Side-chain replacements in a minibinder against a MarR family regulator

The target was a DNA-binding transcriptional regulator of the MarR family from Desulfatibacillum, possibly a single domain of the protein.

Target sequence: MEEEYPHPKYFLALLTFQAARNLISYYNRELEPMGLTGAQANALGILFRKKNLSLGEFAARAGIGKAAAVSMIHRLTETGFVTAVPDPNDARKNIINVTDKAIKVIAPAMEIVRHLESTVEEALGEDVLKTLVDALKVIRNLEF

Starting minibinder, 70 residues: MKLDKEQFESLNANELSNAILEYFASDPDGDFSFRAMNGFMSLATEADASGFTDEEQKKLFIKFYEKVTR

The two are predicted to dock like this:
Amino acid sequence: MEEEYPHPKYFLALLTFQAARNLISYYNRELEPMGLTGAQANALGILFRKKNLSLGEFAARAGIGKAAAVSMIHRLTETGFVTAVPDPNDARKNIINVTDKAIKVIAPAMEIVRHLESTVEEALGEDVLKTLVDALKVIRNLEF
Amino acid sequence: MKLDKEQFESLNANELSNAILEYFASDPDGDFSFRAMNGFMSLATEADASGFTDEEQKKLFIKFYEKVTR
């Protein structure tokens, strides 16, 4: 007997959100002893790979809104992981770089990332995981 | 079934997020519940992007839930 109203066939947005939250929760738990969240560690990785980014350039590379980028950089500055100083070529904007404190945690943070991905691969198998990654890239780029 | 205060204190941010979404999903006909789910997912995504810690996210989620279910 049907006890529920009609459903989305897959609950795609909900499942994707919940899966992402589960991965983020793992990152946040494992990174806490270093004083970082997963999102903060990702931000440090972006700034480590590309020096002298402005706030707008950081936001674009991180795929986040400007308000979120302002908050992220402020938090990382307060905890000593980044500096934000006036651009020597344009004092109206700042350039953002990682500190030595941040550099010390990059390798341990990468091990946490590797462990998460190994755990997921163990659960799904390599072929399923590759298919999932390809599918997520397609979904990320869809226009609606 | 509404979440109570003891559940809030016992759950971490991810568990609380799931519980809130499950509560909103339990209203099968509510346009209100659909909007609440989308609003919550946007809030949680923005909090994470902004660098909020687990404890800060938990406080934010409780505040959202109480406001919407008032």

The site was mostly helical. On the target, one stretch presented the hydrophobic Leu14, Phe17 and Ile24 alongside Arg21 and Ser25, and another region offered Gln40, Ile64, Ser71, Met72 and Arg75. All structures here were predicted, and every verdict on binding came from evaluating those models, with nothing measured. Each trial was compared with the parent, meaning the best design up to that point.

Trial 1. Ala49→Val gave a poorer predicted binder. Ala49, in the binder's third helix, had rested against target Ile64, and the variant could not be placed reliably on the target. Valine is branched and less comfortable in helices, so it may have fitted badly where a methyl group sufficed.

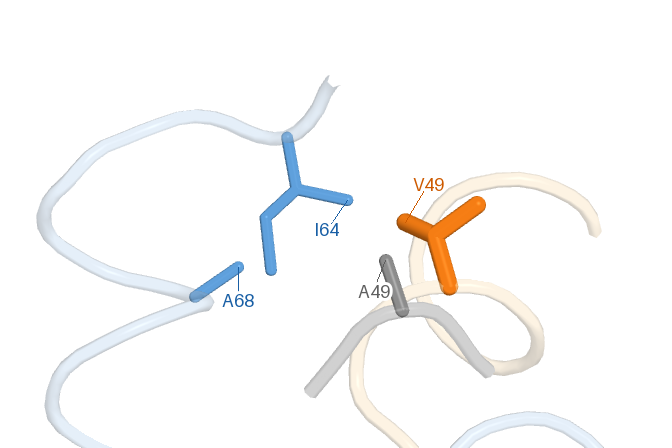
Ala49→Val near target Ile64 and Ala68, with the old side chain in gray, the new one in orange and target residues in blue. Dashes in these pictures mark polar contacts in a single prediction; the text goes by what most predictions agree on, which may be fewer bonds.

Trial 2. The predicted effect of Asn14→Trp was negative. In the binder's second helix, asparagine had lain against target Arg21 and Ser25. Tryptophan kept both, reached target Asn22 and hydrogen-bonded to the backbone of Arg21. These added contacts did not explain the setback.

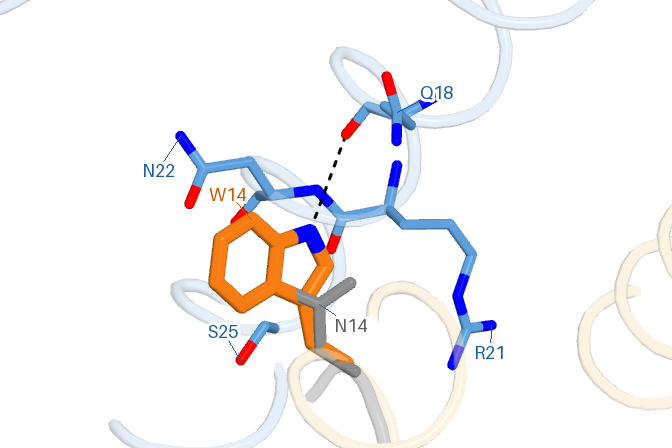
Asn14→Trp with target Gln18, Arg21, Asn22 and Ser25.

Trial 3. Gly51→Gln made a much poorer predicted binder. This glycine, in the loop between the binder's third and fourth helices, had formed a backbone hydrogen bond to target Gln40. No dependable binding mode remained. Glycine needs little room and permits unusual backbone angles, and the loop may have relied on either property.

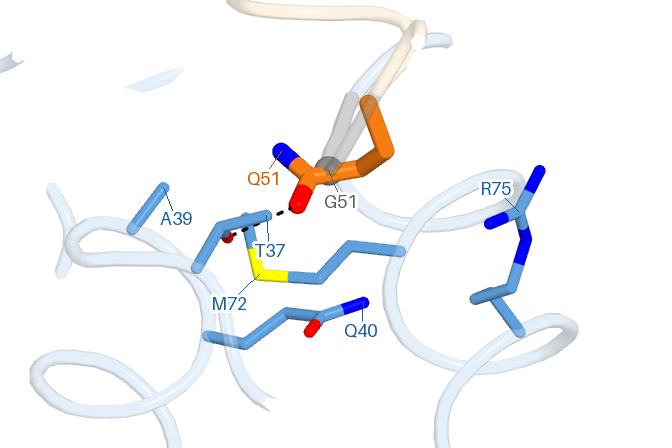
Gly51→Gln beside target Thr37, Ala39, Gln40, Met72 and Arg75.

Trial 4. Ser17→Trp/Asp48→Met had a strongly negative predicted effect. Binder Ser17, in the second helix, had only grazed target Phe17 and Arg21, while Asp48, in the third, had leaned on target Ile24. The modelled complex became uncertain. Tryptophan might have crowded the interface, but the two replacements could not be judged separately.

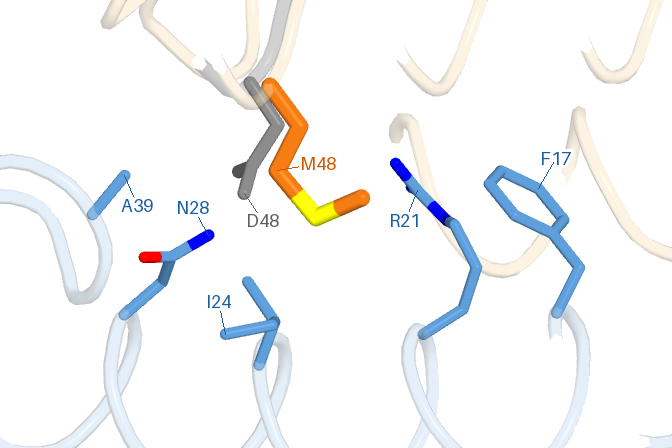
Asp48→Met among target Phe17, Arg21, Ile24, Asn28 and Ala39.

Trial 5. With Leu21→Lys, the design was a far poorer predicted binder. The binder's leucine had packed from the second helix against target Leu14 and Phe17, and the lysine variant found no trustworthy placement. Burying a charge against these nonpolar side chains was probably costly.

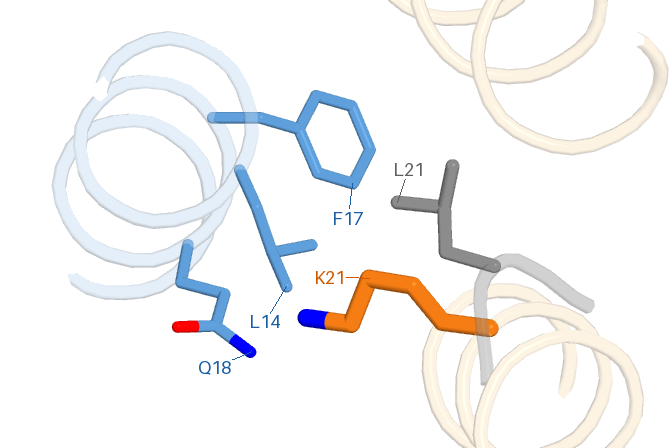
Leu21→Lys facing target Leu14, Phe17 and Gln18.

Trial 6. For Asn14→Ile/Asp48→Met, the predicted effect was negative. The original residues had touched target Arg21 and Ser25, and target Ile24, respectively, but the variant's position was too uncertain to assign new contacts. Both replacements traded polar groups for hydrophobic ones, and either could have been responsible.

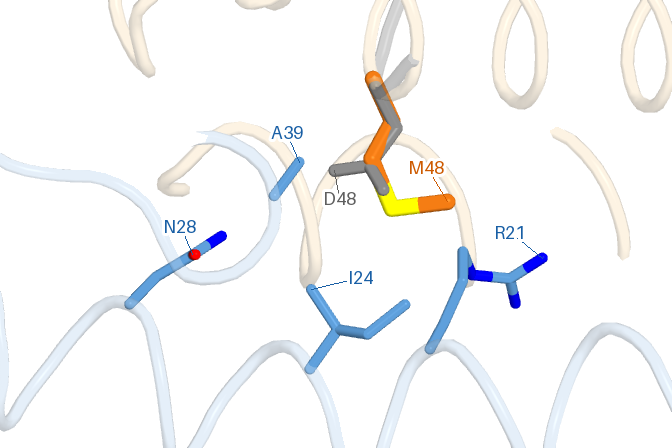
Asp48→Met with target Arg21, Ile24, Asn28 and Ala39.

Trial 7. A much poorer predicted binder resulted from Phe61→Asn. The ring, on the binder's fourth helix, had packed against target Arg21, and the model without it was unreliable. Aromatic faces pair well with arginine's flat, charged end. The small amide probably could not supply that surface, and may also have loosened the binder's own packing.

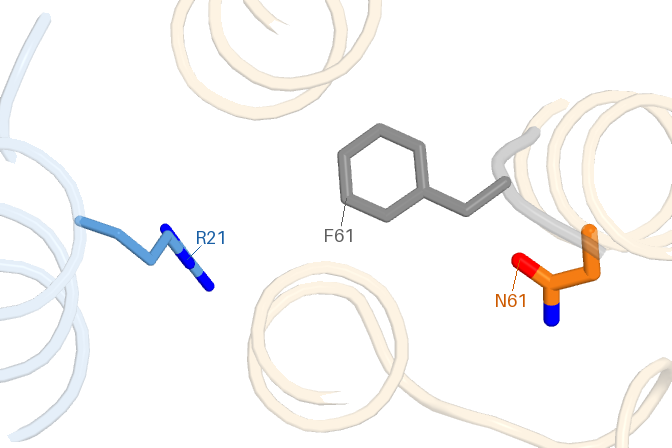
Phe61→Asn next to target Arg21.

Trial 8. Met41→Ile/Gly51→Leu was strongly negative in its predicted effect. Binder Met41, in the third helix, had contacted target Phe17, and Gly51 had bonded through its backbone to target Gln40. No credible complex emerged. Given trial 3, losing the glycine could have been enough, leaving isoleucine's effect unknown.

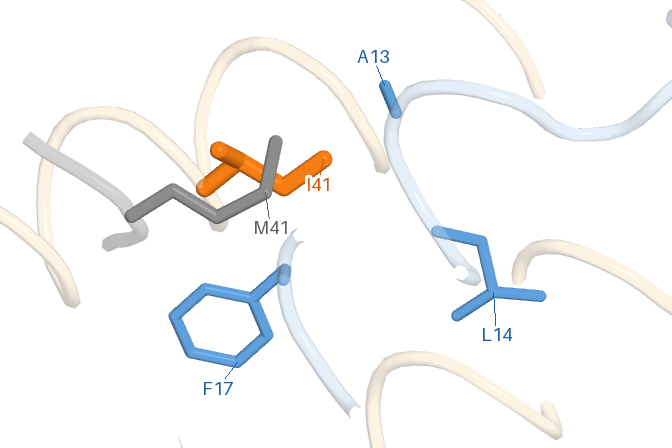
Met41→Ile near target Ala13, Leu14 and Phe17.

Trial 9. Asn18→Arg was about neutral in its predicted effect, and the parent stayed. The binder's asparagine, in the second helix, had just brushed target Gln18, and arginine made no lasting contact with the target. The position appeared to contribute little in this parent.

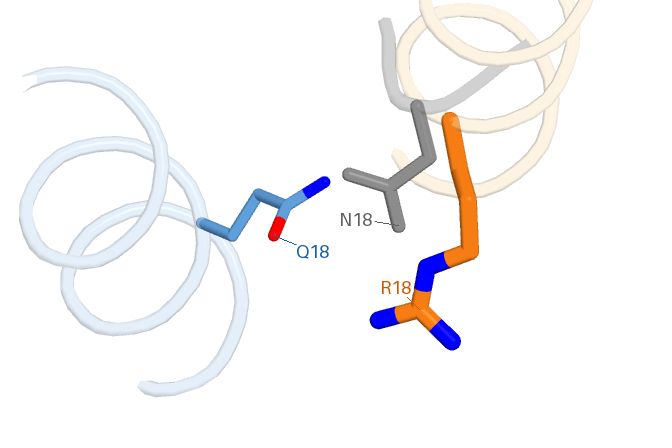
Asn18→Arg opposite target Gln18.

Trial 10. Met41→Trp produced a far poorer predicted binder. Methionine's contact with target Phe17 gave way to a model with no settled orientation. A slim, flexible chain can mould itself around an aromatic ring, whereas the rigid indole was probably too bulky here.

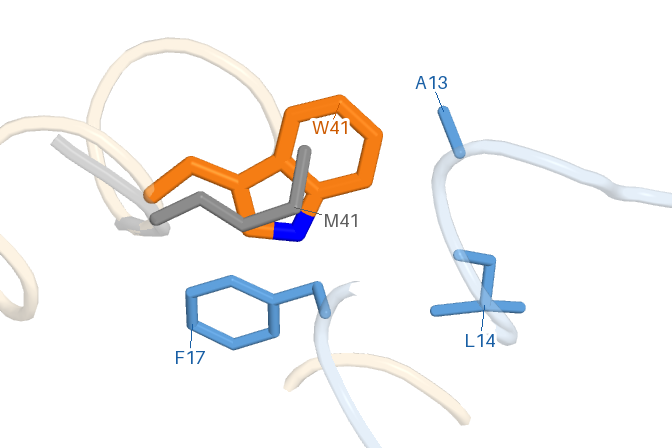
Met41→Trp with target Ala13, Leu14 and Phe17.

Trial 11. The predicted effect was negative for Glu56→Val. The glutamate, in the binder's fourth helix, had formed a salt bridge with target Arg75. Valine cannot pair with that charge, which may be why the variant could not be positioned with confidence.

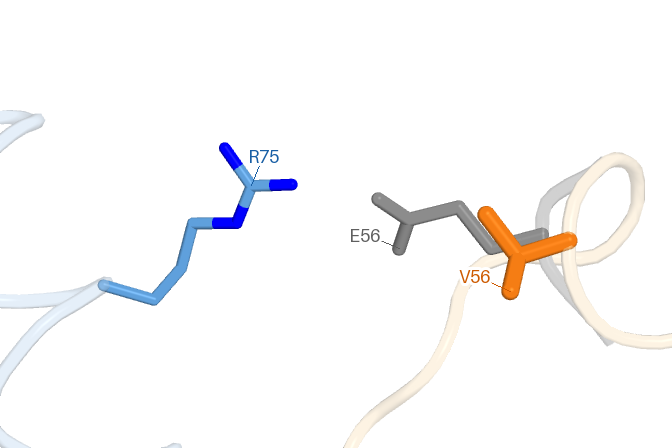
Glu56→Val beside target Arg75.

Trial 12. Gly30→Lys gave a better predicted binder and was carried forward. Glycine, in the binder's third helix, had made no regular target contact, whereas lysine packed against Tyr5 in a target loop. Binder Phe34 also met Tyr5, and Asp48 gained a salt bridge to target Arg21. Lysine's long chain may have helped by covering the ring, by steadying the helix, or both.

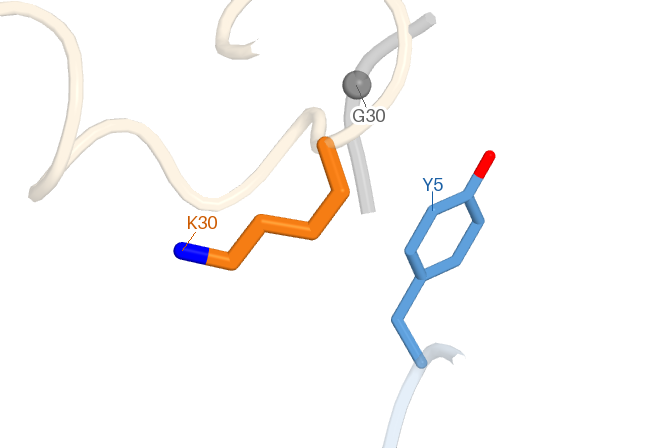
Gly30→Lys near target Tyr5.

Trial 13. Phe52→Tyr left the design an essentially equivalent predicted binder and was not kept. Either ring packed from the binder's loop against target Arg75, so the hydroxyl seemed to add little. Elsewhere, binder Phe34 lost touch with target Tyr5 at no evident cost.

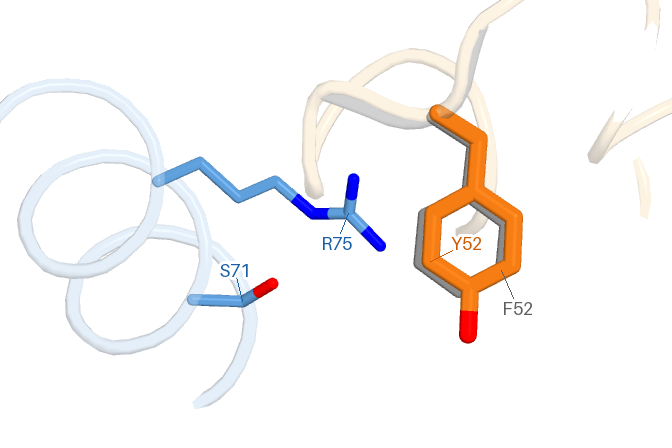
Phe52→Tyr with target Ser71 and Arg75.

Trial 14. Asp48→Asn had a positive predicted effect and entered the parent. Asparagine still packed on target Ile24 but gave up the salt bridge to target Arg21. Binder Asp54, in the fourth helix, now packed against and hydrogen-bonded to target Asn28, while binder Ser50 lost its backbone bond to target Arg75. A neutral amide may have been easier than a carboxylate to bury beside isoleucine, allowing the interface to settle differently.

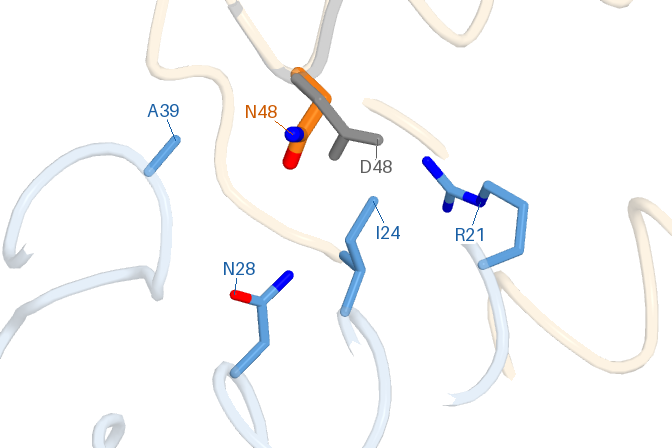
Asp48→Asn among target Arg21, Ile24, Asn28 and Ala39.

Trial 15. Repeated on the new parent, Phe52→Tyr again had a negligible predicted effect and was set aside. Tyrosine lay against target Arg75 as phenylalanine had, suggesting that their shared ring provided the contact.

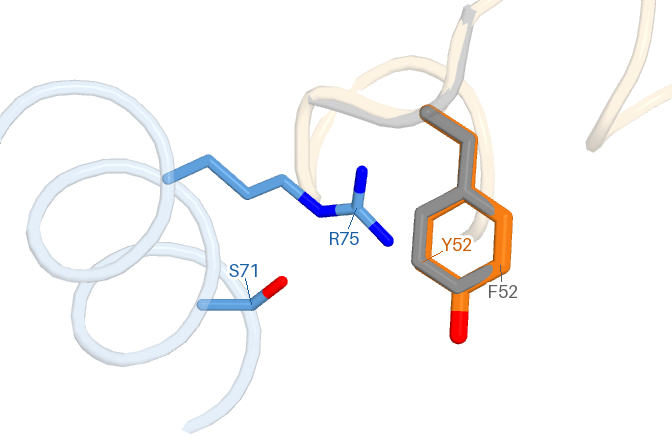
Phe52→Tyr alongside target Ser71 and Arg75.

Trial 16. Ala44→Met/Phe52→Tyr yielded a much poorer predicted binder. Alanine, in the binder's third helix, had touched target Phe17, and methionine extended to target Arg21 as well. Tyr52 preserved the contact with target Arg75. However, binder Asn14 parted from target Arg21, and binder Met41 from a contact it had by then with target Leu14. Since tyrosine alone had been neutral on this parent, methionine was the likely cause, perhaps wedging the surfaces apart.

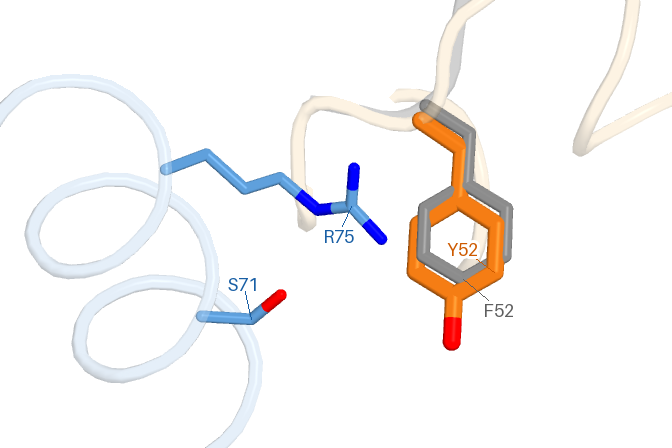
Phe52→Tyr next to target Ser71 and Arg75.

Trial 17. The predicted effect of Ala13→Leu/Glu56→Arg was strongly negative. Leucine, in the binder's second helix, only skimmed target Arg21, as alanine had. Arg56 lost the salt bridge to target Arg75 and found no stable partner on the target. Binder Asn14, Ser50 and Phe52 also lost contacts with target Arg21, Ser71 and Arg75, respectively. Charge repulsion was a plausible cause, although neither replacement was tried alone.

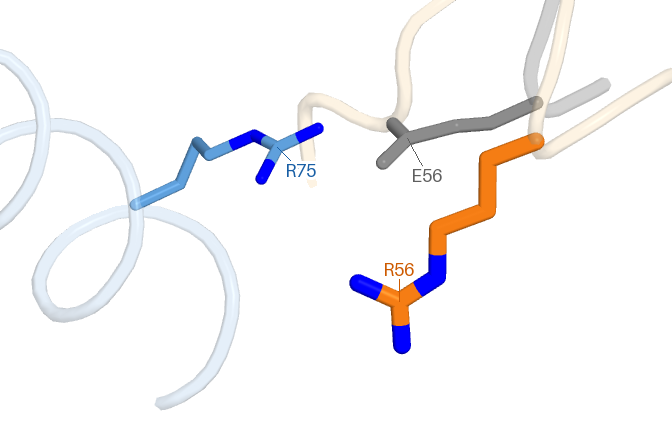
Glu56→Arg facing target Arg75.

Trial 18. Asn14→Phe/Val68→Ala made a better predicted binder, and both replacements were retained. Phenylalanine covered target Arg21 and Ser25, as asparagine had, and added target Asn22. Binder position 68, in the fourth helix, had no consistent target contact before or after. The new packing may have helped, but the credit could not be divided, and tryptophan had reached the same residues on an earlier parent with a negative predicted effect.

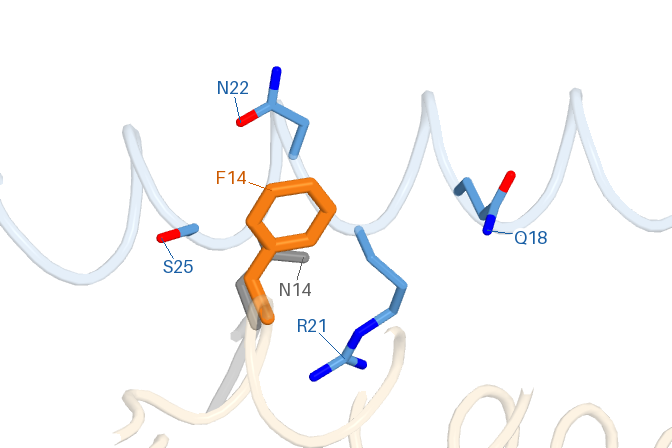
Asn14→Phe with target Gln18, Arg21, Asn22 and Ser25.

Trial 19. Asn48→Glu/Glu56→Arg gave a far poorer predicted binder. The parent had used these positions to pack on target Ile24 and pair with target Arg75, and the variant had no reliable placement. Returning a charge beside the isoleucine and setting arginine against arginine could each have contributed.

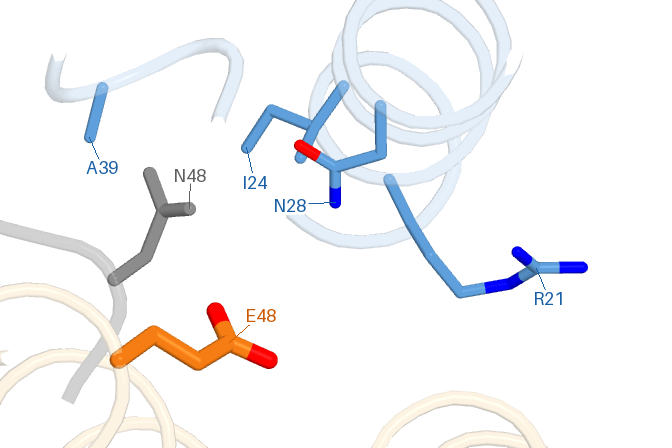
Asn48→Glu near target Arg21, Ile24, Asn28 and Ala39.

The best design overall came from trial 18 and carried Asn14→Phe/Gly30→Lys/Asp48→Asn/Val68→Ala. It was a far better predicted binder than the starting design, with a confidently modelled interface.

Final sequence: MKLDKEQFESLNAFELSNAILEYFASDPDKDFSFRAMNGFMSLATEANASGFTDEEQKKLFIKFYEKATR

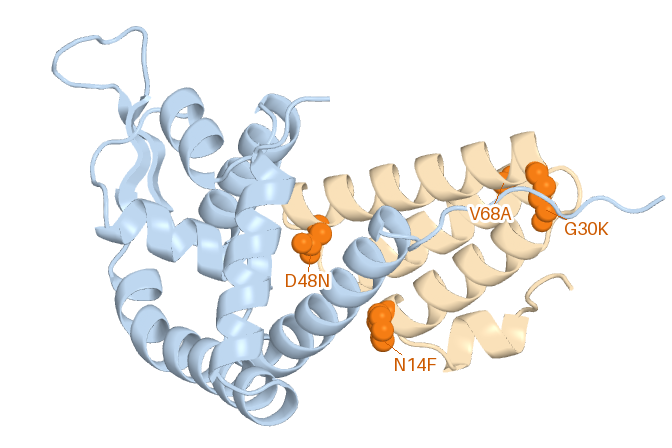
The whole final complex, with the target in pale blue, the binder in pale orange and side chains that differ from the start as orange spheres.

For this target, the predictions favored a closely fitted hydrophobic patch over target Leu14 and Phe17, made by binder Leu21, Met37, Phe40, Met41 and Ala44. They also favored small residues at binder 49, against target Ile64, and at 51, where glycine's backbone bonded to target Gln40. Between them, the backbone of binder Ser50 held target Ser71 and Met72.

The target's arginines were well served by rings and polar partners. Arg21 met binder Phe61 and Phe14 and hydrogen-bonded to Gln57, although the benefit of Phe14 was seen only together with Ala68. Arg75 took an acid at binder 56 and either phenylalanine or tyrosine at 52. The models also preferred lysine over glycine at binder 30, against target Tyr5, and asparagine over aspartate at 48, beside target Ile24, with binder Asp54 reaching target Asn28.

The predictions argued against a charge at binder 21, tryptophan at 14 or 41, larger residues at 44, 49 or 51, and losing the acid at 56 or the ring at 61. Extra contacts from a bigger side chain did not by themselves make a better predicted binder.